Researcher: A phenylalanine juts from a helix at the centre of this site, on a helix-turn-helix transcriptional regulator from Pseudomonas. How does our 64-residue minibinder meet it?

The target: MLRDNGKPPGTTPPSPAPPATVQLTVKERQVLEWVAIGKSAWEISRIQGCSEATVHFHTSNIRRKFGVTSLKAALVMAIRQGVILVE

The starting binder: SELEEILEDIEYRTSYVEGAVKKGEVDEEFLEAIENGYNTTENPLLKANYAMNVRIAKAVIAAQ

The predicted pose of the binder on its target:
């Protein structure tokens, strides 16, 4: 009886209206949180222990998942949807 | 056009793969980010582009 896990269903939702939030990977969420604090891709790459190119792939995936063309727009949507919290 | 926007996105992504290859920056996290892109897009042109980039990244990692 393992009903309490942090991984929601492994399928795309059949109805787009009810889920209000975008699903980010752990790395994507971490990257976006650093963006919200004002870190550059280079700074994020050093913090995360990866290349700048990897950070750019994470931000590219984030933009696509939110359906926007800029990282700033993705950040705004993530905050509005409660995907990340910024104070 | 919509097709032109898709092709521009593909070209942008390809430039980061090429840069990473040239700088020796293709590692497992890089591959995982590309694989996640493949698994999370439904556009067939973008999906094909992600698949090609996965093959490139795997070949580069194997050669290291």
């Amino acid at each position: 009886m393992l009903r309490d896990n942090g991984k929601p269903p492994g399928t795309t939702p059949p109805s787009p209206a009810p889920p209000a939030t975008v699903q980010l990977t752990v790395k994507e969420r971490q990257v976006l949180e650093w963006v919200a604090i004002g870190k550059s891709a280079w700074e994020i790459s050093r913090i995360q222990g990866c290349s700048e190119a990897t950070v750019h792939f994470h931000t590219s995936n984030i933009r696509r998942k939110f359906g926007v063309t800029s990282l700033k727009a993705a950040l705004v949507m993530a905050i509005r949807q409660g995907v990340i919290l910024v104070e | 056009s919509e097709l032109e926007e898709i092709l521009e996105d593909i070209e942008y992504r390809t430039s980061y793969v090429e840069g990473a290859v040239k700088k020796g920056e293709v590692d497992e996290e890089f591959l995982e980010a590309i694989e996640n892109g493949y698994n999370t897009t439904e556009n067939p042109l973008l999906k094909a582009n992600y698949a090609m980039n996965v093959r490139i990244a795997k070949a580069v990692i194997a050669a290291q």

Modeller: Every structure and outcome here is a computed prediction, and none is a laboratory measurement. That ring is target F57, surrounded by R13, Y16 and V17 from the binder's first helix and F30 and I34 from its second. Nearby, binder T40, T41 and Y50 meet target R64.

Researcher: The first round tries A20->V and E29->T in the binder. What happens?

Modeller: The predicted effect is strongly negative. A20, in helix 1, only grazes target A53, while E29, in helix 2, forms a salt bridge with target K27 and a hydrogen bond to H58. The variant cannot be placed reliably, so its new contacts are unknown.

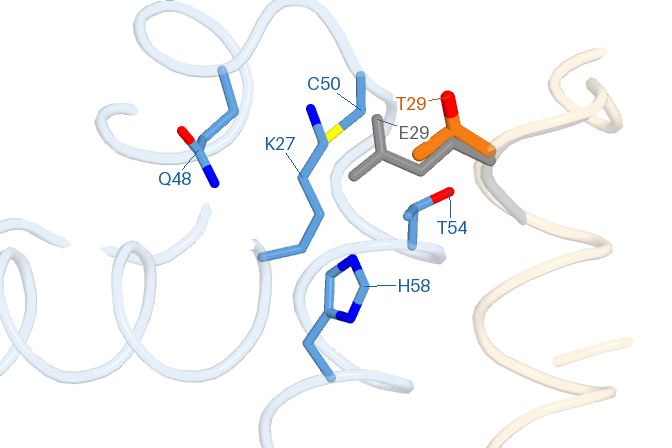
E29->T overlaid on the earlier pose near target K27, T54 and H58, with the old side chain gray, the new one orange and target residues blue. The close-ups each come from a single predicted structure, whose polar contacts are dashed; only those that persist from model to model count as bonds in the text.

Researcher: Back on the starting design, what about E29->Y with A33->L?

Modeller: Strongly negative too, with no dependable binding arrangement predicted. The backbone of binder A33 hydrogen-bonds to target N61, so helix 2 lies close here. Leucine may crowd that approach, though the tyrosine could also be responsible.

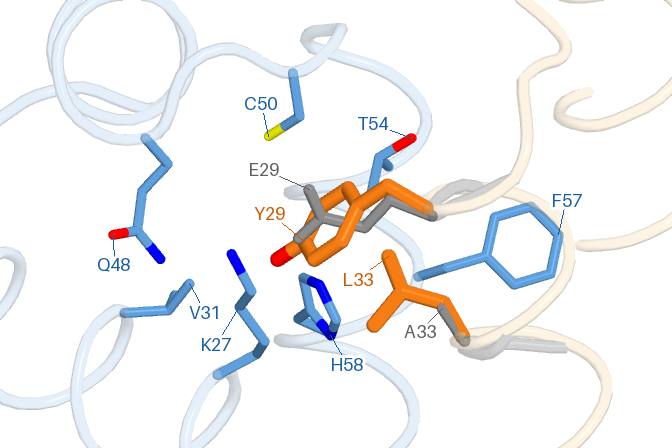
E29->Y and A33->L on the earlier pose, beside target K27, T54, F57 and H58.

Researcher: And F30->W with N36->R?

Modeller: A large negative effect is predicted, and the placement becomes uncertain. In helix 2, F30 rests against target A53, T54 and F57, and N36 hydrogen-bonds to target K65. Tryptophan may be too bulky, and arginine may repel that lysine.

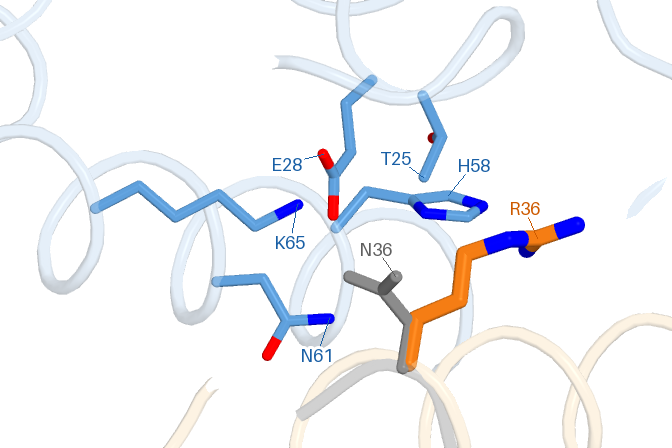
N36->R on the earlier pose, near target T25, E28 and K65.

Researcher: What do I34->Y and N36->D do?

Modeller: Their predicted effect is sharply negative. Binder I34, in helix 2, lies against target F57, where tyrosine might not fit. Aspartate replaces the amide that bonds to target K65. Without a trustworthy complex, the two contributions stay unresolved.

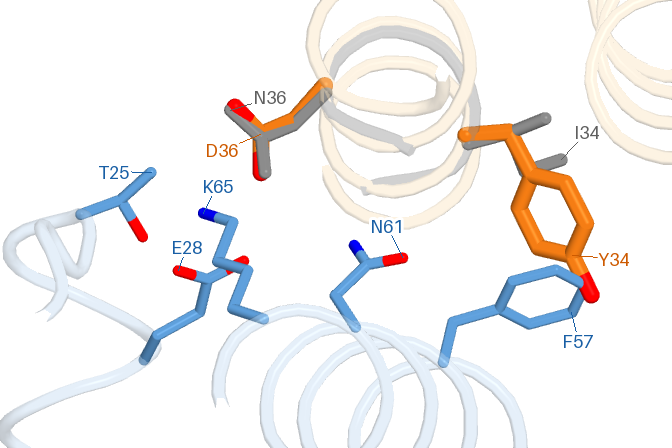
N36->D and I34->Y on the earlier pose, with target T25, F57 and K65.

Researcher: Next come E25->K, D27->N and L46->F.

Modeller: Together they have a strongly negative predicted effect. In the binder's first loop, E25 touches target S51 and D27 skims T54, while L46, in helix 3, just reaches target R64. These light contacts don't explain why the variant has no reliable placement.

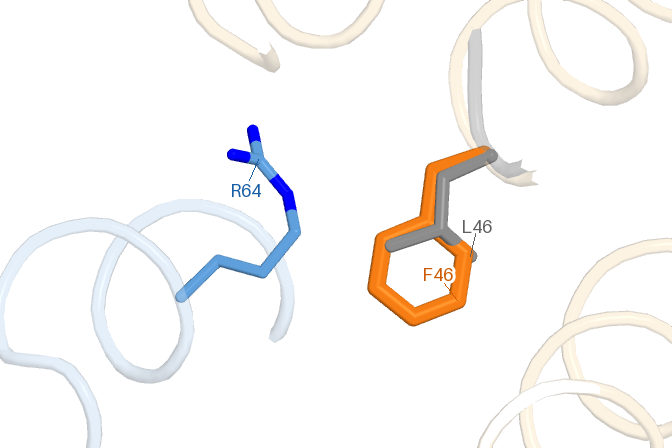
L46->F on the earlier pose, next to target R64.

Researcher: How about A20->L and I34->D?

Modeller: The prediction is heavily negative, with no settled position on the target. Aspartate puts a charge where binder I34 meets the nonpolar ring of target F57, which is probably costly. Leucine also adds bulk near target A53.

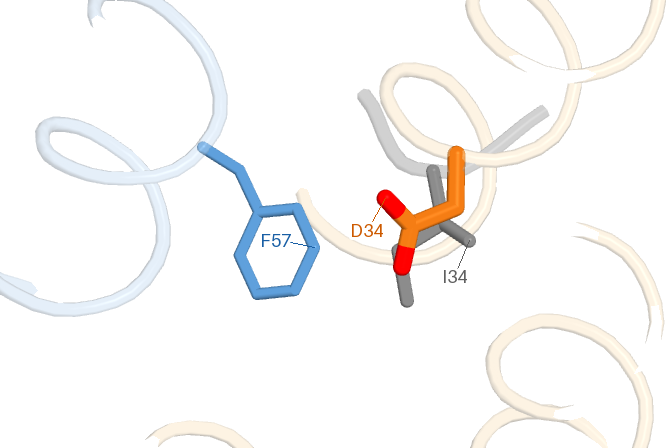
I34->D on the earlier pose, facing target F57.

Researcher: And D9->E with F30->L?

Modeller: The predicted effect is positive, and this becomes the running best. D9, in helix 1, has no steady partner, whereas the longer glutamate makes a salt bridge with target R63. Binder L30 keeps nonpolar contact with target T54 and F57 but gives up A53. Either swap could supply the gain.

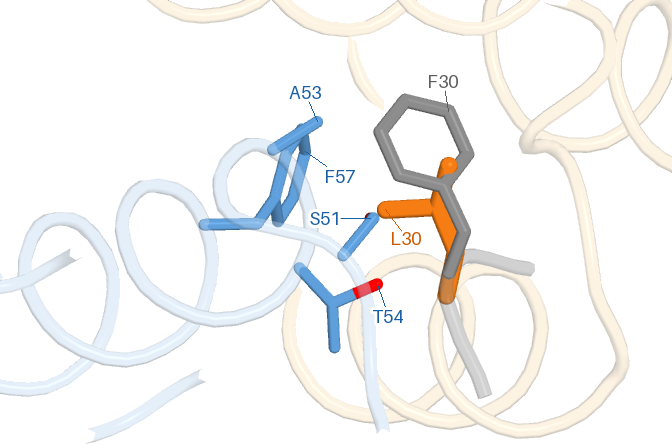
F30->L among target S51, A53, T54 and F57.

Researcher: On that design, what about R13->H, A20->K and Y50->E?

Modeller: The effect is predicted to be strongly negative. Binder R13 contacts target F57 and hydrogen-bonds to S60, and A20 sits near target A53. Y50, in helix 3, leans on target F57 and R64 and hydrogen-bonds to N61 and R64. Losing that versatile ring plausibly hurts, but the variant offers no dependable contacts to check.

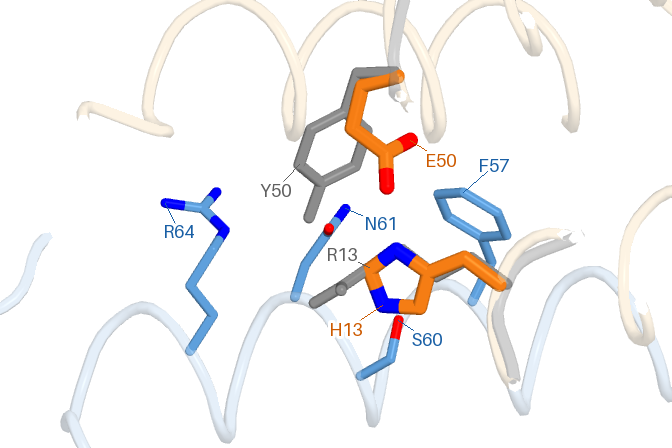
R13->H and Y50->E on the earlier pose, with target F57, S60, N61 and R64.

Researcher: The next round pairs E9->Q with G37->S.

Modeller: It comes out strongly negative, and the predicted placement is unreliable. Glutamine removes the charge that pairs with target R63. Serine adds a side chain where helix 2 passes close to target N61 and R64, perhaps without room for one.

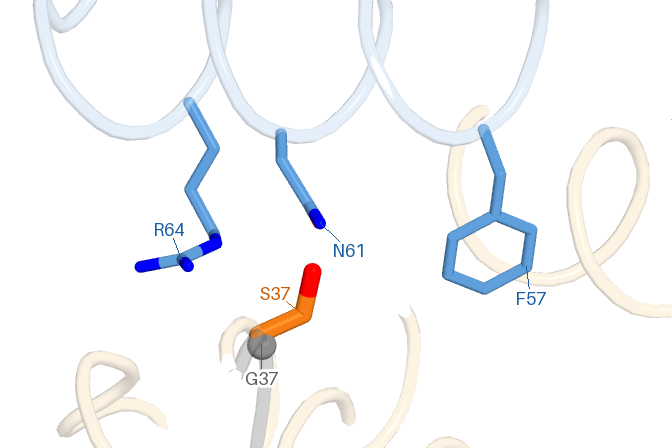
G37->S on the earlier pose, near target F57, N61 and R64.

Researcher: What of E29->P and L30->Y?

Modeller: A large negative predicted effect, with no clear docking position. Binder E29 hydrogen-bonds to target H58, and L30 nestles against target T54 and F57. Proline could distort helix 2, and tyrosine could push a hydroxyl into a snug patch.

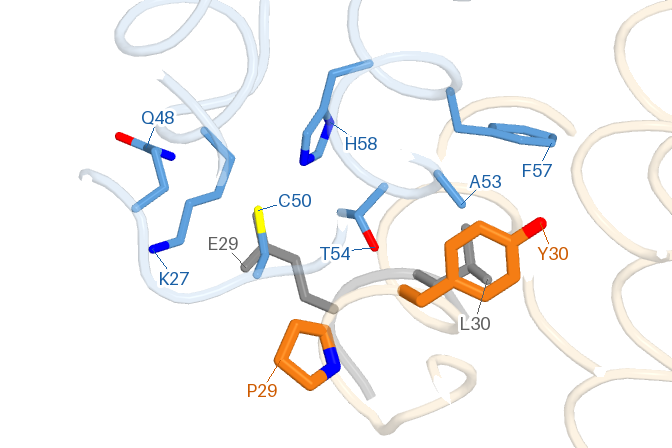
E29->P and L30->Y on the earlier pose, beside target C50, T54, F57 and H58.

Researcher: And D27->Q with T40->Q?

Modeller: This pair is also strongly negative in the prediction. Binder D27 only brushes target T54, but T40, at the end of helix 2, hydrogen-bonds to target R64 and touches K65. Glutamine may be too long there, although its contacts are uncertain.

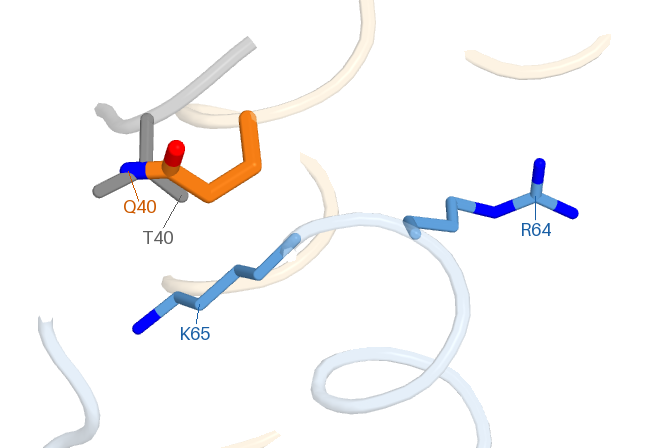
T40->Q beside target R64 and K65.

Researcher: How do I34->N and T41->E fare?

Modeller: The predicted effect is steeply negative, leaving no credible complex. Binder T41, in the loop after helix 2, rests against target R64, so glutamate might seem suitable. But asparagine makes the contact with target F57 polar. Along with the tyrosine and aspartate variants, this suggests binder position 34 prefers an aliphatic side chain, though no round changes it alone.

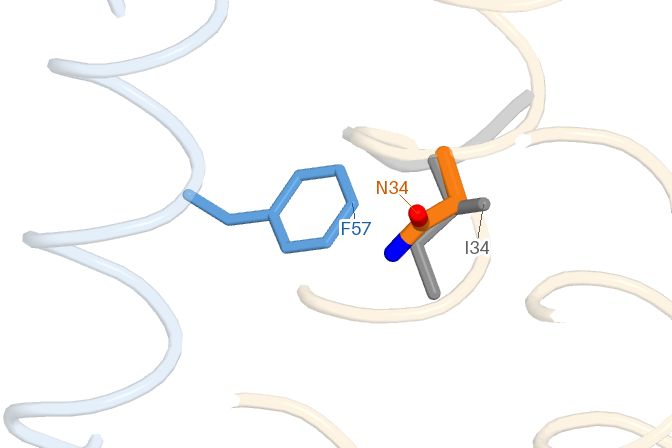
I34->N on the earlier pose, against target F57.

Researcher: Now Y16->L, E29->Q and T41->V.

Modeller: A strongly positive effect is predicted, and all three enter the running best. In helix 1, Y16 touches target A53 and H56, whereas L16 lies against H56 and F57, and binder V17 loses its contact with that ring. Binder Q29 trades the hydrogen bond to target H58 for one to the G49 backbone. Binder V41 still meets target R64. Leucine may suit the aromatic rings, and valine the arginine's hydrocarbon stem, but the credit cannot be divided.

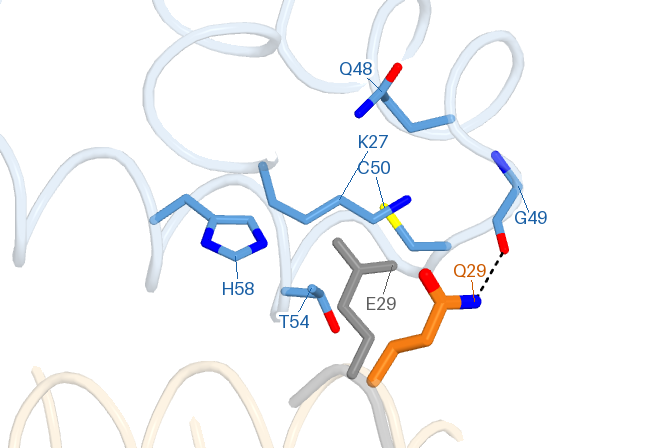
E29->Q near target K27, G49, C50 and H58.

Researcher: From there, what about Y12->R and L16->I?

Modeller: The prediction turns strongly negative, with no secure placement. Y12, in helix 1, rests on target S60, and arginine there might be repelled by target R63. Isoleucine branches closer to the backbone than leucine and may fit target H56 and F57 less well.

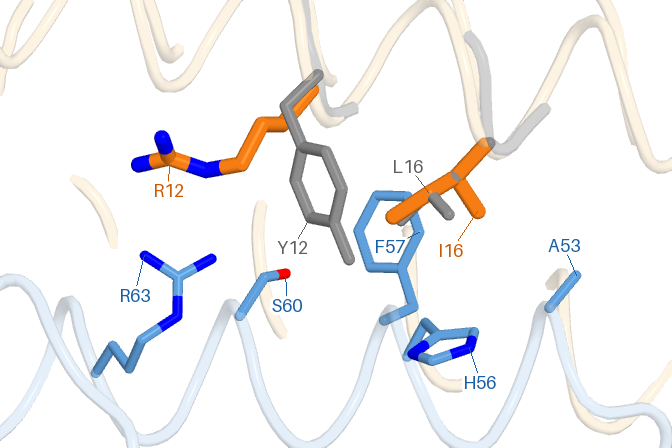
L16->I and Y12->R on the earlier pose, with target H56, F57, S60 and R63.

Researcher: And R13->M with Q29->D?

Modeller: Their predicted effect is positive, so both carry forward. Binder R13 hydrogen-bonds to the backbone of target S60 but holds a positive charge near R64. Methionine lies against target F57 and S60 without that charge, which plausibly helps. Binder D29 loses the bond to target G49 and only skims the surface. Elsewhere, binder V17 regains target F57 and binder L30 gains target A53 and T54, while the salt bridge to target R63 is among the contacts lost.

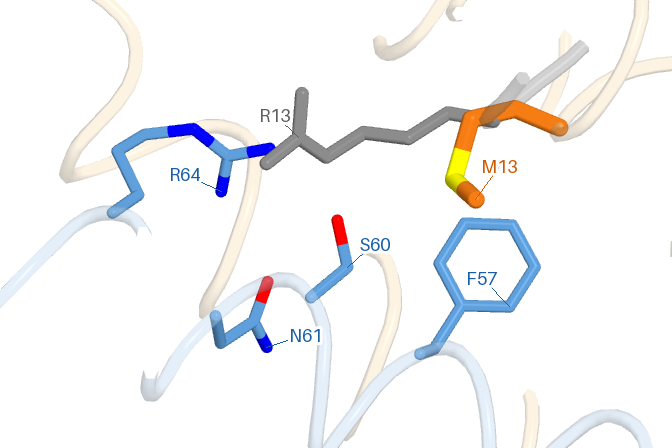
R13->M among target F57, S60, N61 and R64.

Researcher: What follows from I6->T, N36->Y and V41->T?

Modeller: A large negative predicted effect. Position 6, in helix 1, has no steady target contact either way. Binder Y36 reaches target T25 and hydrogen-bonds to K65, where N36 makes only glancing contacts, and binder T41 still touches target R64. However, binder M13, A33 and T40 lose their packing against target S60, H58 and K65, respectively. Polar contacts appear elsewhere, so the contacts don't clearly explain the drop.

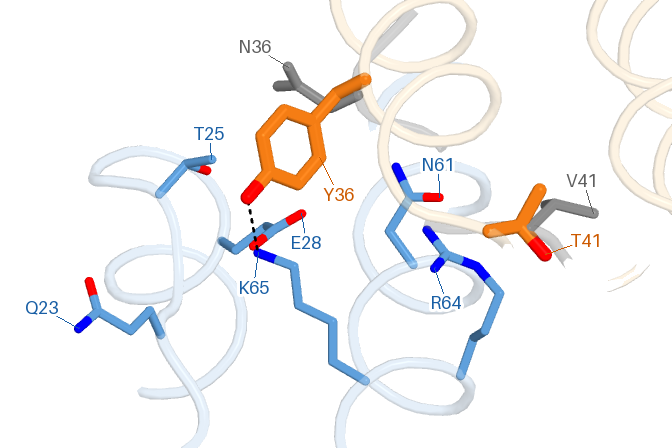
N36->Y and V41->T near target T25, N61, R64 and K65.

Researcher: How about L16->N with L30->W?

Modeller: Strongly negative, and the modelled binder finds no convincing position. Both leucines touch target F57. Asparagine makes one contact polar, and tryptophan may overfill the other, consistent with the earlier round that includes it.

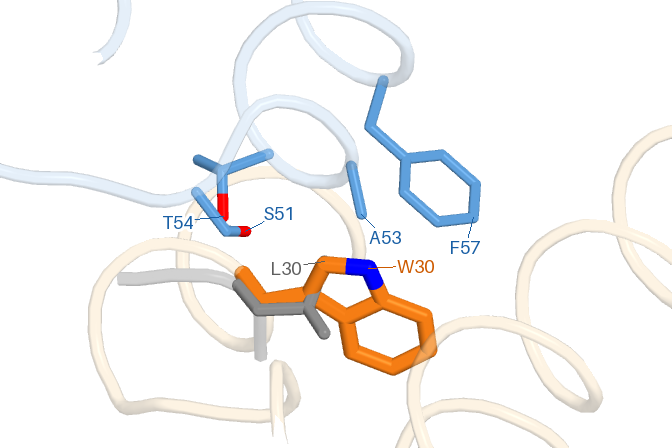
L30->W on the earlier pose, beside target S51, A53, T54 and F57.

Researcher: And Y12->E, L30->F and T40->S?

Modeller: The predicted effect is about neutral, so the running best stays. Binder position 12 exchanges a hydrogen bond to target H56 for a salt bridge with R63. Binder F30 keeps contact with target A53 and F57, and binder S40 hydrogen-bonds to target R64 where threonine touches K65. Each swap may be tolerated, or their effects may cancel.

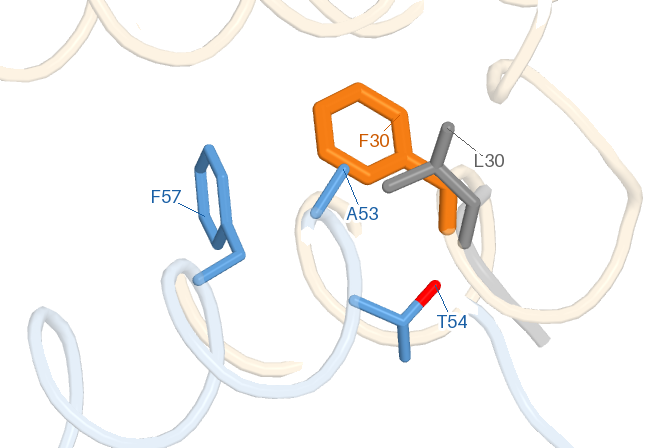
L30->F with target A53, T54 and F57.

Researcher: Which design ranks highest overall?

Modeller: The one carrying D9->E, R13->M, Y16->L, E29->D, F30->L and T41->V. Relative to the start, the predicted effect is strongly positive, and the interface is modelled with confidence.

Its sequence: SELEEILEEIEYMTSLVEGAVKKGEVDEDLLEAIENGYNTVENPLLKANYAMNVRIAKAVIAAQ

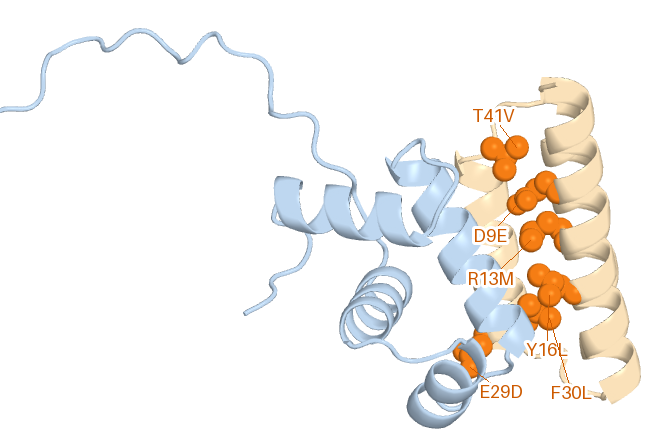
The whole final complex, with the target pale blue, the binder pale orange and side chains that differ from the start as orange spheres.

Researcher: So what does this target want from a binder?

Modeller: The swaps come in groups, so preferences at single positions are inferences. The predictions favor a nonpolar cradle around target F57, built from binder M13, L16, V17, L30 and I34, with phenylalanine apparently tolerated at 30. Binder Y50 links that cradle to target R64 through its ring and hydroxyl. That arginine also takes a nonpolar neighbour in binder V41 and, in the final design, a salt bridge from binder E9.

They also favor small side chains at binder positions 33, 37 and 40, where helix 2 runs close to the target, while position 29 needs no salt bridge. They disfavor polar residues at 16 or 34, tryptophan or tyrosine at 30, and positive charge facing target R63, R64 and K65.